The target is the UPF0102 protein AUJ70_01275 from unclassified Candidatus Omnitrophota.

Target sequence: MTFARIDSGKRGENTAVSYLKKQGYKIIERNYKTKLGEIDIIADYKGCICFVEVRARNNQAFGLPEETILKKKQLQVSKAALAYIKRYKLEDKSCRFDVVSIKGVDSPDPEIKLIKNAFDLDSRYKY

Starting nanobody sequence: EVQLVESGGGLVQPGGSLRLSCAASGFNIRYNVMSWVRQAPGKGLEWVAVILIAFNVIDYVDSVKGRFTISRDNAKKSLYLQMNSLRAEDTAVYYCAREEVDDEADYFNYDVRGQGTLVTVSS

Predicted starting complex, target first:
């Protein structure tokens, strides 16, 4: 079963790219698609390869817990990221997932939040 | 040259615990999708647990959540499955497996699997 992605549209992705550049990210690639999943933005931040998911919405979420939806998406996007790492031989680089959350994506003043390292809940086991 | 070798199986009473080990050679487990799968007598393969080590992504089949814990030791190139509160329905041959990851494929496949280790839960 393919994961469900919040429909970010082109406007949300462009907003995220502009924001990331202001935060010091260097954009490497956008819309990296595999049959396992899609990665919205791939960027370099201080030598770390960041796989960035863009979440854009105009109102509050529906009834399902956001954490449950994230776990299904997390597995699928992580497999796509591994495919990217293997394809471009990036195994010796630091890599992580970041999330850009955009509220009010169609409004004149959207609220943007960057969540660094969104998939690493226990950093004490890094090596 | 790529191998996975499982160990740690045995006979255990219901409610008991076992720790399975999987030794990998010929590849770096950090950048792979590693799974424990099992095959009960007369049944097909059932996925039990998965870990994507590089991103610390872990998931389990619902029937083992809260009882089984997948872990790893990257320096020893080893994967573990701690099995607690074992039940008769956990009786199976347990395999450590690597999932094939290909950005052009739309199929699921384990491209490396060990020979398995038998876990028997019986009073």
């Amino acid at each position: 079963m393919t994961f469900a992605r919040i429909d970010s549209g082109k406007r949300g992705e462009n907003t995220a790219v502009s924001y990331l550049k202001k935060q010091g990210y260097k954009i490497i690639e956008r819309n990296y698609k595999t049959k396992l999943g899609e990665i919205d933005i791939i960027a370099d931040y201080k030598g770390c390869i960041c796989f960035v998911e863009v979440r854009a919405r105009n109102n509050q979420a529906f009834g399902l817990p956001e954490e449950t939806i994230l776990k299904k998406k997390q597995l699928q996007v992580s497999k796509a990221a591994l495919a990217y790492i293997k394809r471009y031989k990036l195994e010796d680089k630091s890599c992580r997932f970041d999330v850009v959350s955009i509220k009010g994506v169609d409004s004149p003043d959207p609220e943007i939040k960057l969540i660094k390292n969104a998939f690493d809940l226990d950093s004490r086991y890094k090596y | 040259e790529v191998q996975l070798v499982e160990s740690g199986g045995g006979l255990v009473q219901p409610g008991g615990s076992l720790r399975l080990s999987c030794a990998a050679s010929g590849f770096n487990i950090r950048y792979n999708v590693m799974s424990w799968v099992r095959q009960a007598p007369g049944k097909g393969l059932e996925w039990v647990a998965v870990i994507l080590i590089a991103f610390n992504v872990i998931d389990y089949v619902d029937s083992v959540k809260g009882r089984f814990t997948i872990s790893r030791d990257n320096a020893k190139k080893s994967l573990y499955l701690q099995m607690n509160s074992l039940r008769a329905e956990d009786t199976a041959v347990y395999y450590c497996a690597r999932e094939e990851v290909d950005d052009e494929a739309d199929y699921f496949n384990y491209d490396v699997r060990g020979q398995g280790t038998l876990v028997t839960v019986s009073s």

All structures and binding effects here are inferred by computation, not measured.

The first candidate applies Y31→D, V57→M and V101→Y to the starting binder, which serves as the template. Its predicted affinity is severely compromised. In the template, Y31 rests against target I85 and E91 and hydrogen bonds to the target backbone, V57 lies on target Q74 and L75, and V101 covers target L82 and A83. The candidate cannot be placed reliably, so no single mutation can be blamed, and all three are dropped.

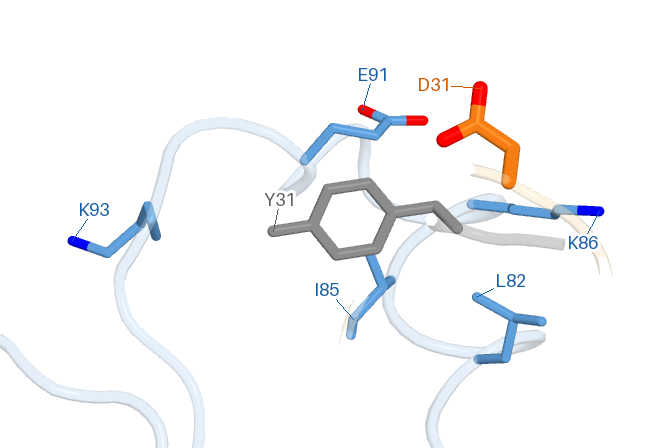
Y31→D near target I85, K86, E91 and K93, with the old side chain gray, the new one orange and target residues blue. In every panel, a dashed line is a polar contact in that particular model; the text follows the consensus of the predictions, so the two can differ.

Variant E99→Y is predicted to be strongly affinity-lowering. Binder E99, in CDR3, forms a salt bridge with target K79. Tyrosine removes the charge and adds a bulky ring, either of which could explain why no dependable binding mode emerges. The glutamate stays.

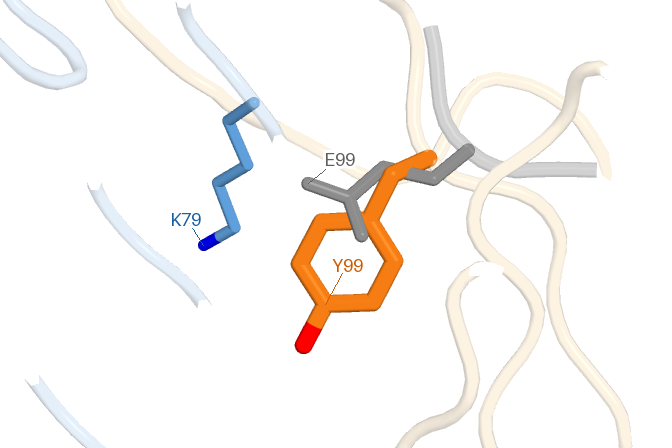
E99→Y beside target K79.

With Y31→H and L52→F in place, the modelled binder underperforms the template. L52, in CDR2, nestles among target L75, S78, K79 and L82 on one helix. A rigid phenyl ring may fit poorly there, while histidine may not reproduce the contacts of binder Y31. The candidate's placement is too uncertain to settle either point, and neither mutation is kept.

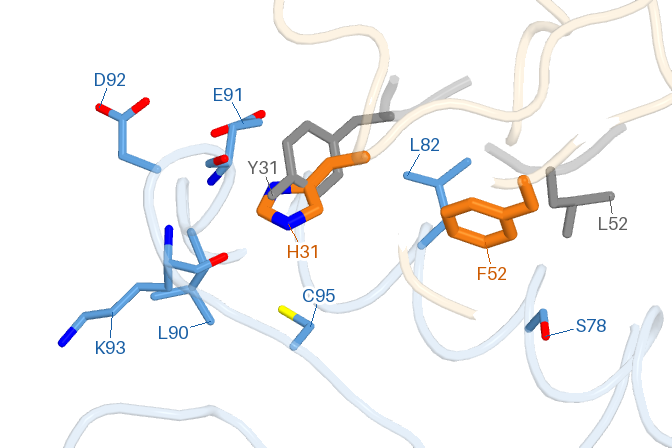
Y31→H and L52→F with target residues including S78, L82, E91 and K93.

With A54→L, the binder is expected to rank above the template. Alanine only grazes target L82, and leucine instead grazes target I85. Elsewhere, binder Y31 leaves target I85, binder F55 leaves target L82, and binder D103 loses its hydrogen bond to target Y32. More nonpolar surface may suit this helix, but the contacts do not explain the gain. L54 joins the template.

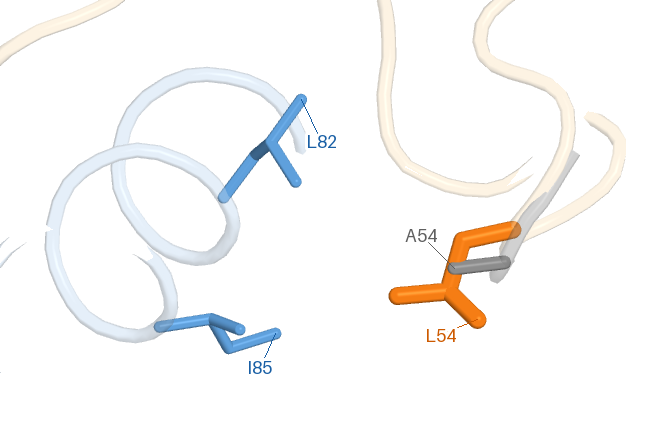
A54→L next to target L82 and I85.

Were the binder to take on E99→D, the computed result would be weaker binding. Both acids form the salt bridge with target K79, so charge alone does not account for the difference. Glutamate's extra methylene may let the pair meet with better geometry. The template keeps E99.

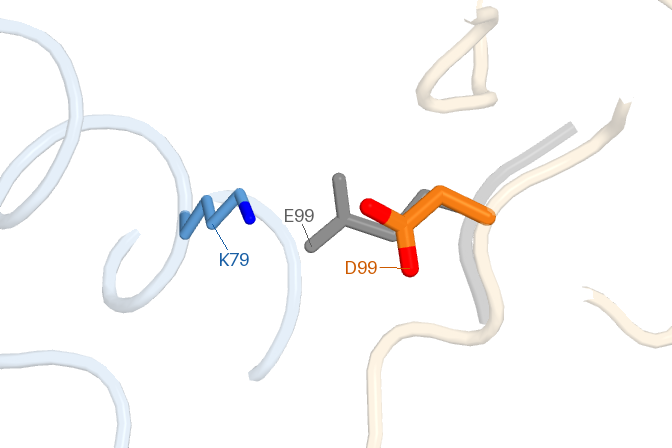
E99→D beside target K79.

For Y31→F together with D103→E, predicted affinity is improved. F31 stays against target E91, losing tyrosine's hydrogen bond there while its own backbone bonds to target K86. E103 retains aspartate's contact with target T34 and salt bridge to target R87, and adds a hydrogen bond to target Y32 and packing against both Y32 and R87. Binder D106 also gains a salt bridge with target K35. The longer acid plausibly reaches its partners better, though the two mutations cannot be credited separately. Both enter the template.

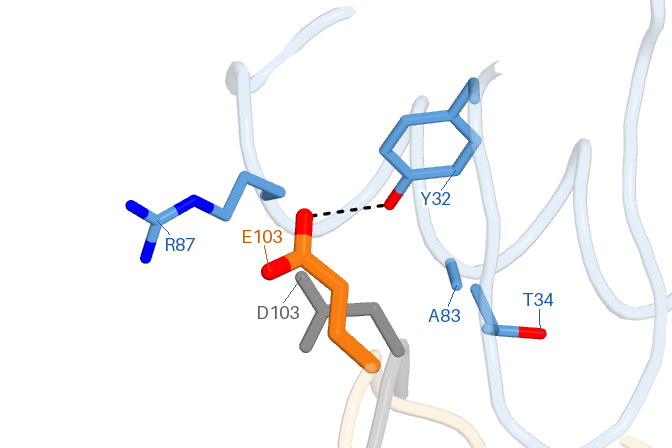
D103→E among target Y32, T34, A83 and R87.

Variant L52→N is modelled as roughly affinity-preserving. Leucine lies against target S78, K79 and L82, whereas asparagine concentrates on S78, hydrogen bonding to its side chain and backbone. Binder N32 meanwhile loses its hydrogen bond to target K86. The new polar bonds seem to offset these losses, and the template retains leucine.

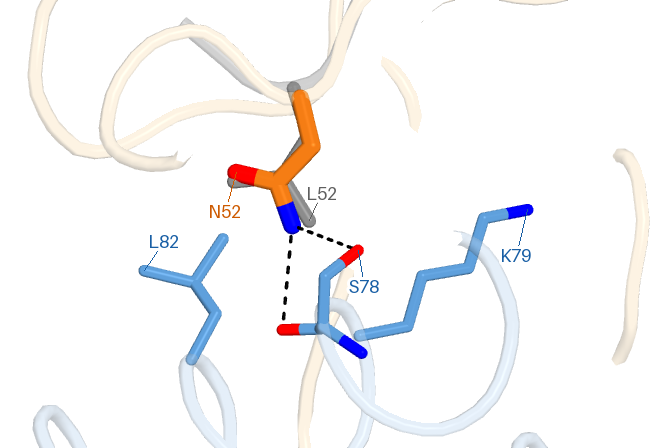
L52→N against target S78, K79 and L82.

With Y107→F in place, the binder is predicted to about match the template. Tyrosine only brushes target L36, while phenylalanine settles against it, a natural pairing of hydrophobic groups. Binder V101 loses contact with target K79, however, which may cancel any benefit. The mutation is not carried forward.

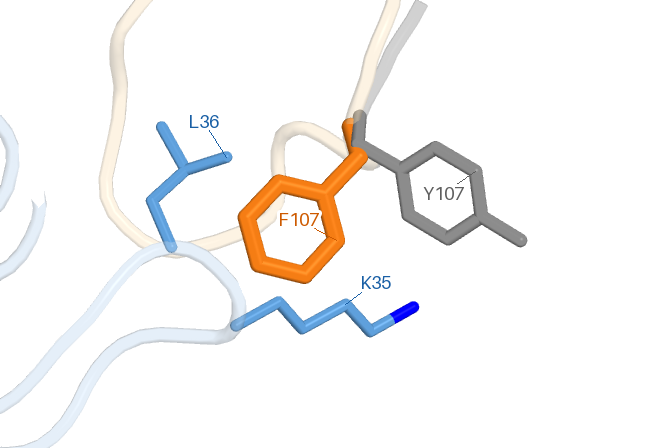
Y107→F near target K35 and L36.

With N56→P and E103→Y, the computed binder ranks below the template. Binder position 56 makes no lasting target contact either way, although proline could alter the shape of CDR2. Y103 still leans on target R87 but gives up the salt bridge, along with the contacts to target Y32 and T34. Losing that network is a plausible cause, though the proline may share the blame. Both are dropped.

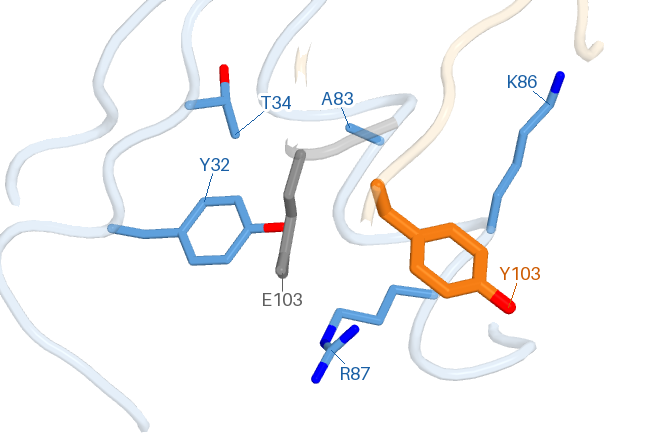
E103→Y with target Y32, T34, A83, K86 and R87.

Were the binder to take on V57→D and D102→E, binding would be expected to weaken. D57 keeps valine's contact with target L75 and trades packing against target Q74 for a salt bridge to target K71 and a hydrogen bond to target S78. Binder residue 102 only skims the target in either form. Stripping water from a carboxylate at 57 may cost more than the new bonds repay, but that mutation is not tested alone. The template is unchanged.

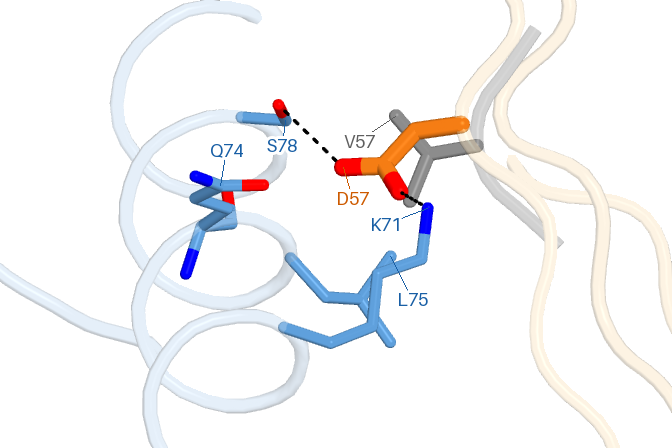
V57→D among target K71, Q74, L75 and S78.

Predicted affinity for L52→I is improved. Isoleucine keeps the contacts with target S78 and L82 and touches target L75 in place of K79. The backbone of binder I58 gains a hydrogen bond to target K71, and binder V101 shifts from target A83 to K86. Since the two side chains are the same size, branching nearer the backbone probably fits this helix better. I52 goes into the template.

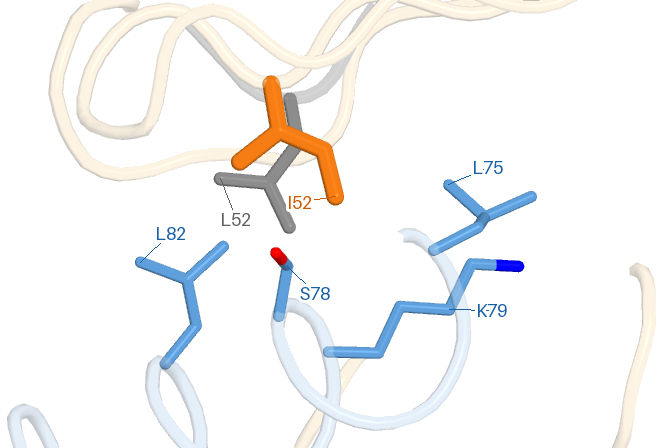
L52→I against target L75, S78, K79 and L82.

The candidate combining F31→D, V57→N and V101→I is computed to be affinity-lowering. D31 still touches target E91, now setting one acid against another. N57 replaces part of valine's packing with hydrogen bonds to target S78 and the backbone of target Q74. I101 spreads across target K79, L82, A83 and K86, while binder I52 loses target L82. Charge repulsion, burial of a polar group or crowding could each contribute, and none of the three mutations is kept.

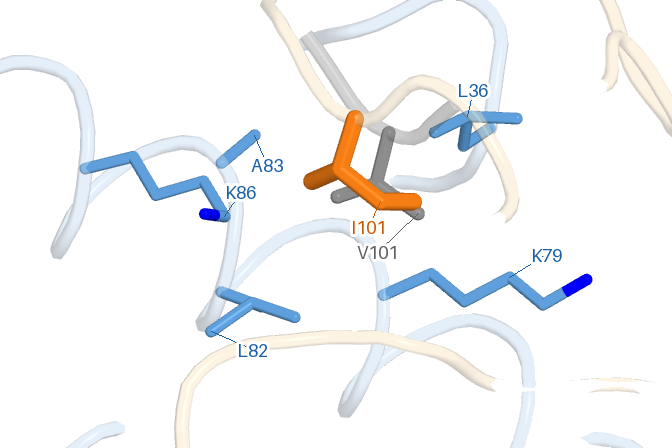
V101→I with target L36, K79, L82, A83 and K86.

With F31→R, F55→Y and V101→Y in place, the modelled binder falls far short of the template. F55 occupies a largely nonpolar pocket formed by target S78, A81, L82, C95 and F97, of which Y55 retains only F97. R31 hardly reaches target E91 despite their opposite charges, and Y101 hydrogen bonds to target R87. The whole binder shifts, gaining CDR3 contacts but losing those from binder N32, V33 and I58. A hydroxyl in the pocket or a large ring at 101 may force this movement, though the effects are not separable. The template stands.

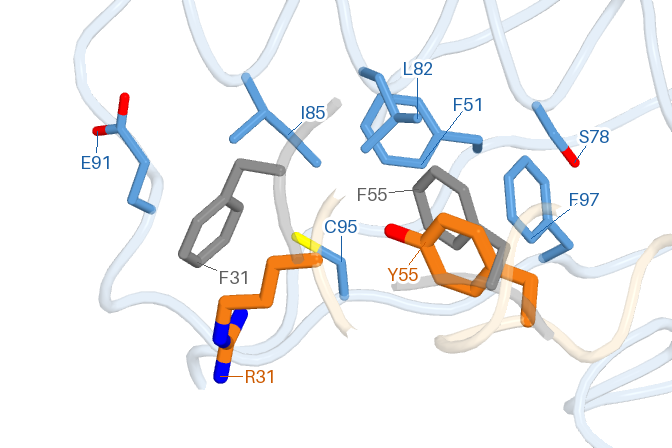
F55→Y and F31→R with target residues including S78, L82, E91 and F97.

With I52→W, the binder is predicted to rank far below the template. Isoleucine fits against target L75, S78 and L82, whereas the tryptophan candidate has no trustworthy placement. The indole is probably too large for the site, consistent with the earlier candidate carrying phenylalanine here. Tryptophan is not adopted.

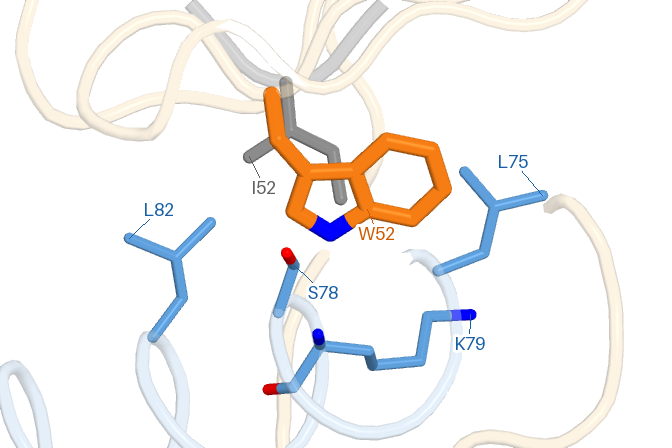
I52→W against target L75, S78, K79 and L82.

Were the binder to take on I52→N, D102→T and Y107→P, the predicted result would be an improvement in binding. N52 gives up target L75 and L82 and again makes two hydrogen bonds to target S78. T102 stays at the fringe, and P107 touches target K35 as well as L36. Binder F55 gains target I85, while binder I58 loses its bond to target K71. Since asparagine only matches leucine at 52, and isoleucine beats leucine, the gain may come from the CDR3 mutations or from the combination. All three are kept.

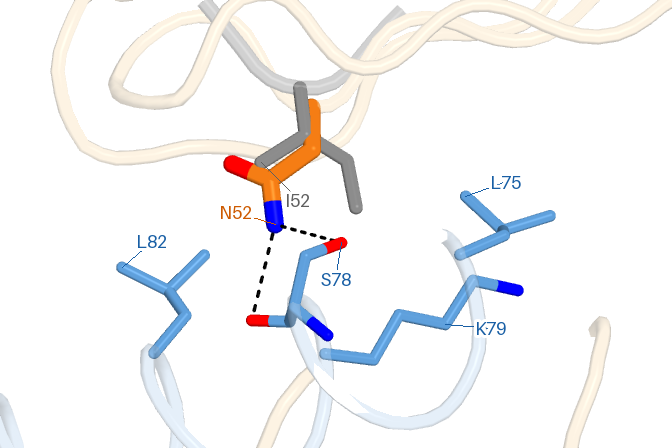
I52→N against target L75, S78, K79 and L82.

This candidate is the best overall, differing from the start by Y31→F, L52→N, A54→L, D102→T, D103→E and Y107→P. It is predicted to bind far better than the starting nanobody, and its interface is modelled with confidence.

Final sequence: EVQLVESGGGLVQPGGSLRLSCAASGFNIRFNVMSWVRQAPGKGLEWVAVINILFNVIDYVDSVKGRFTISRDNAKKSLYLQMNSLRAEDTAVYYCAREEVTEEADPFNYDVRGQGTLVTVSS

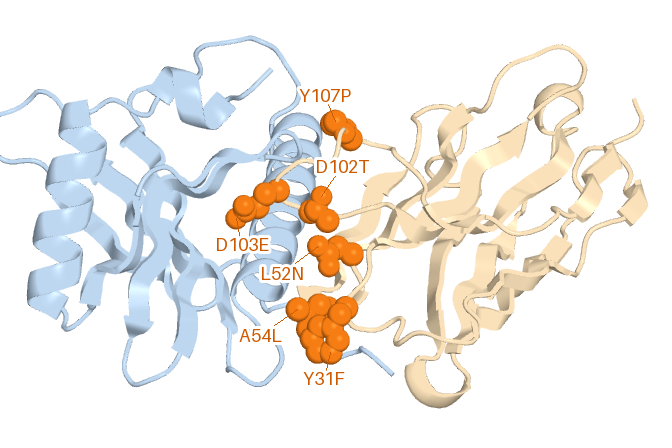
The final complex, with the target pale blue, the binder pale orange and side chains that differ from the start as orange spheres.

The predictions favor a binder that covers the target helix from Q74 to R87 with mostly nonpolar side chains and pairs nearby basic residues with acids. In CDR2, that means phenylalanine at 55 against target A81, I85 and F97, leucine at 54, and valine at 57 over target Q74 and L75. Binder position 52 suits a medium-sized residue, either isoleucine for packing or asparagine for bonding to target S78. In CDR1, the favored designs rest phenylalanine at 31 against target E91.

In CDR3, they favor glutamate at 99 for target K79, valine at 101 over target L82 and A83, glutamate at 103 for target Y32 and R87, and aspartate at 106 for target K35. Proline at 107 is accommodated against target K35 and L36.

The clearest things to avoid are tryptophan at binder position 52 and shortening or removing the acid at 99. Charged residues at 31, polar residues at 57 and tyrosine at 55, 101 or 103 also look unfavorable, although that evidence comes only from combined mutations. Extra hydrogen bonds along the target helix do not by themselves signal stronger predicted binding.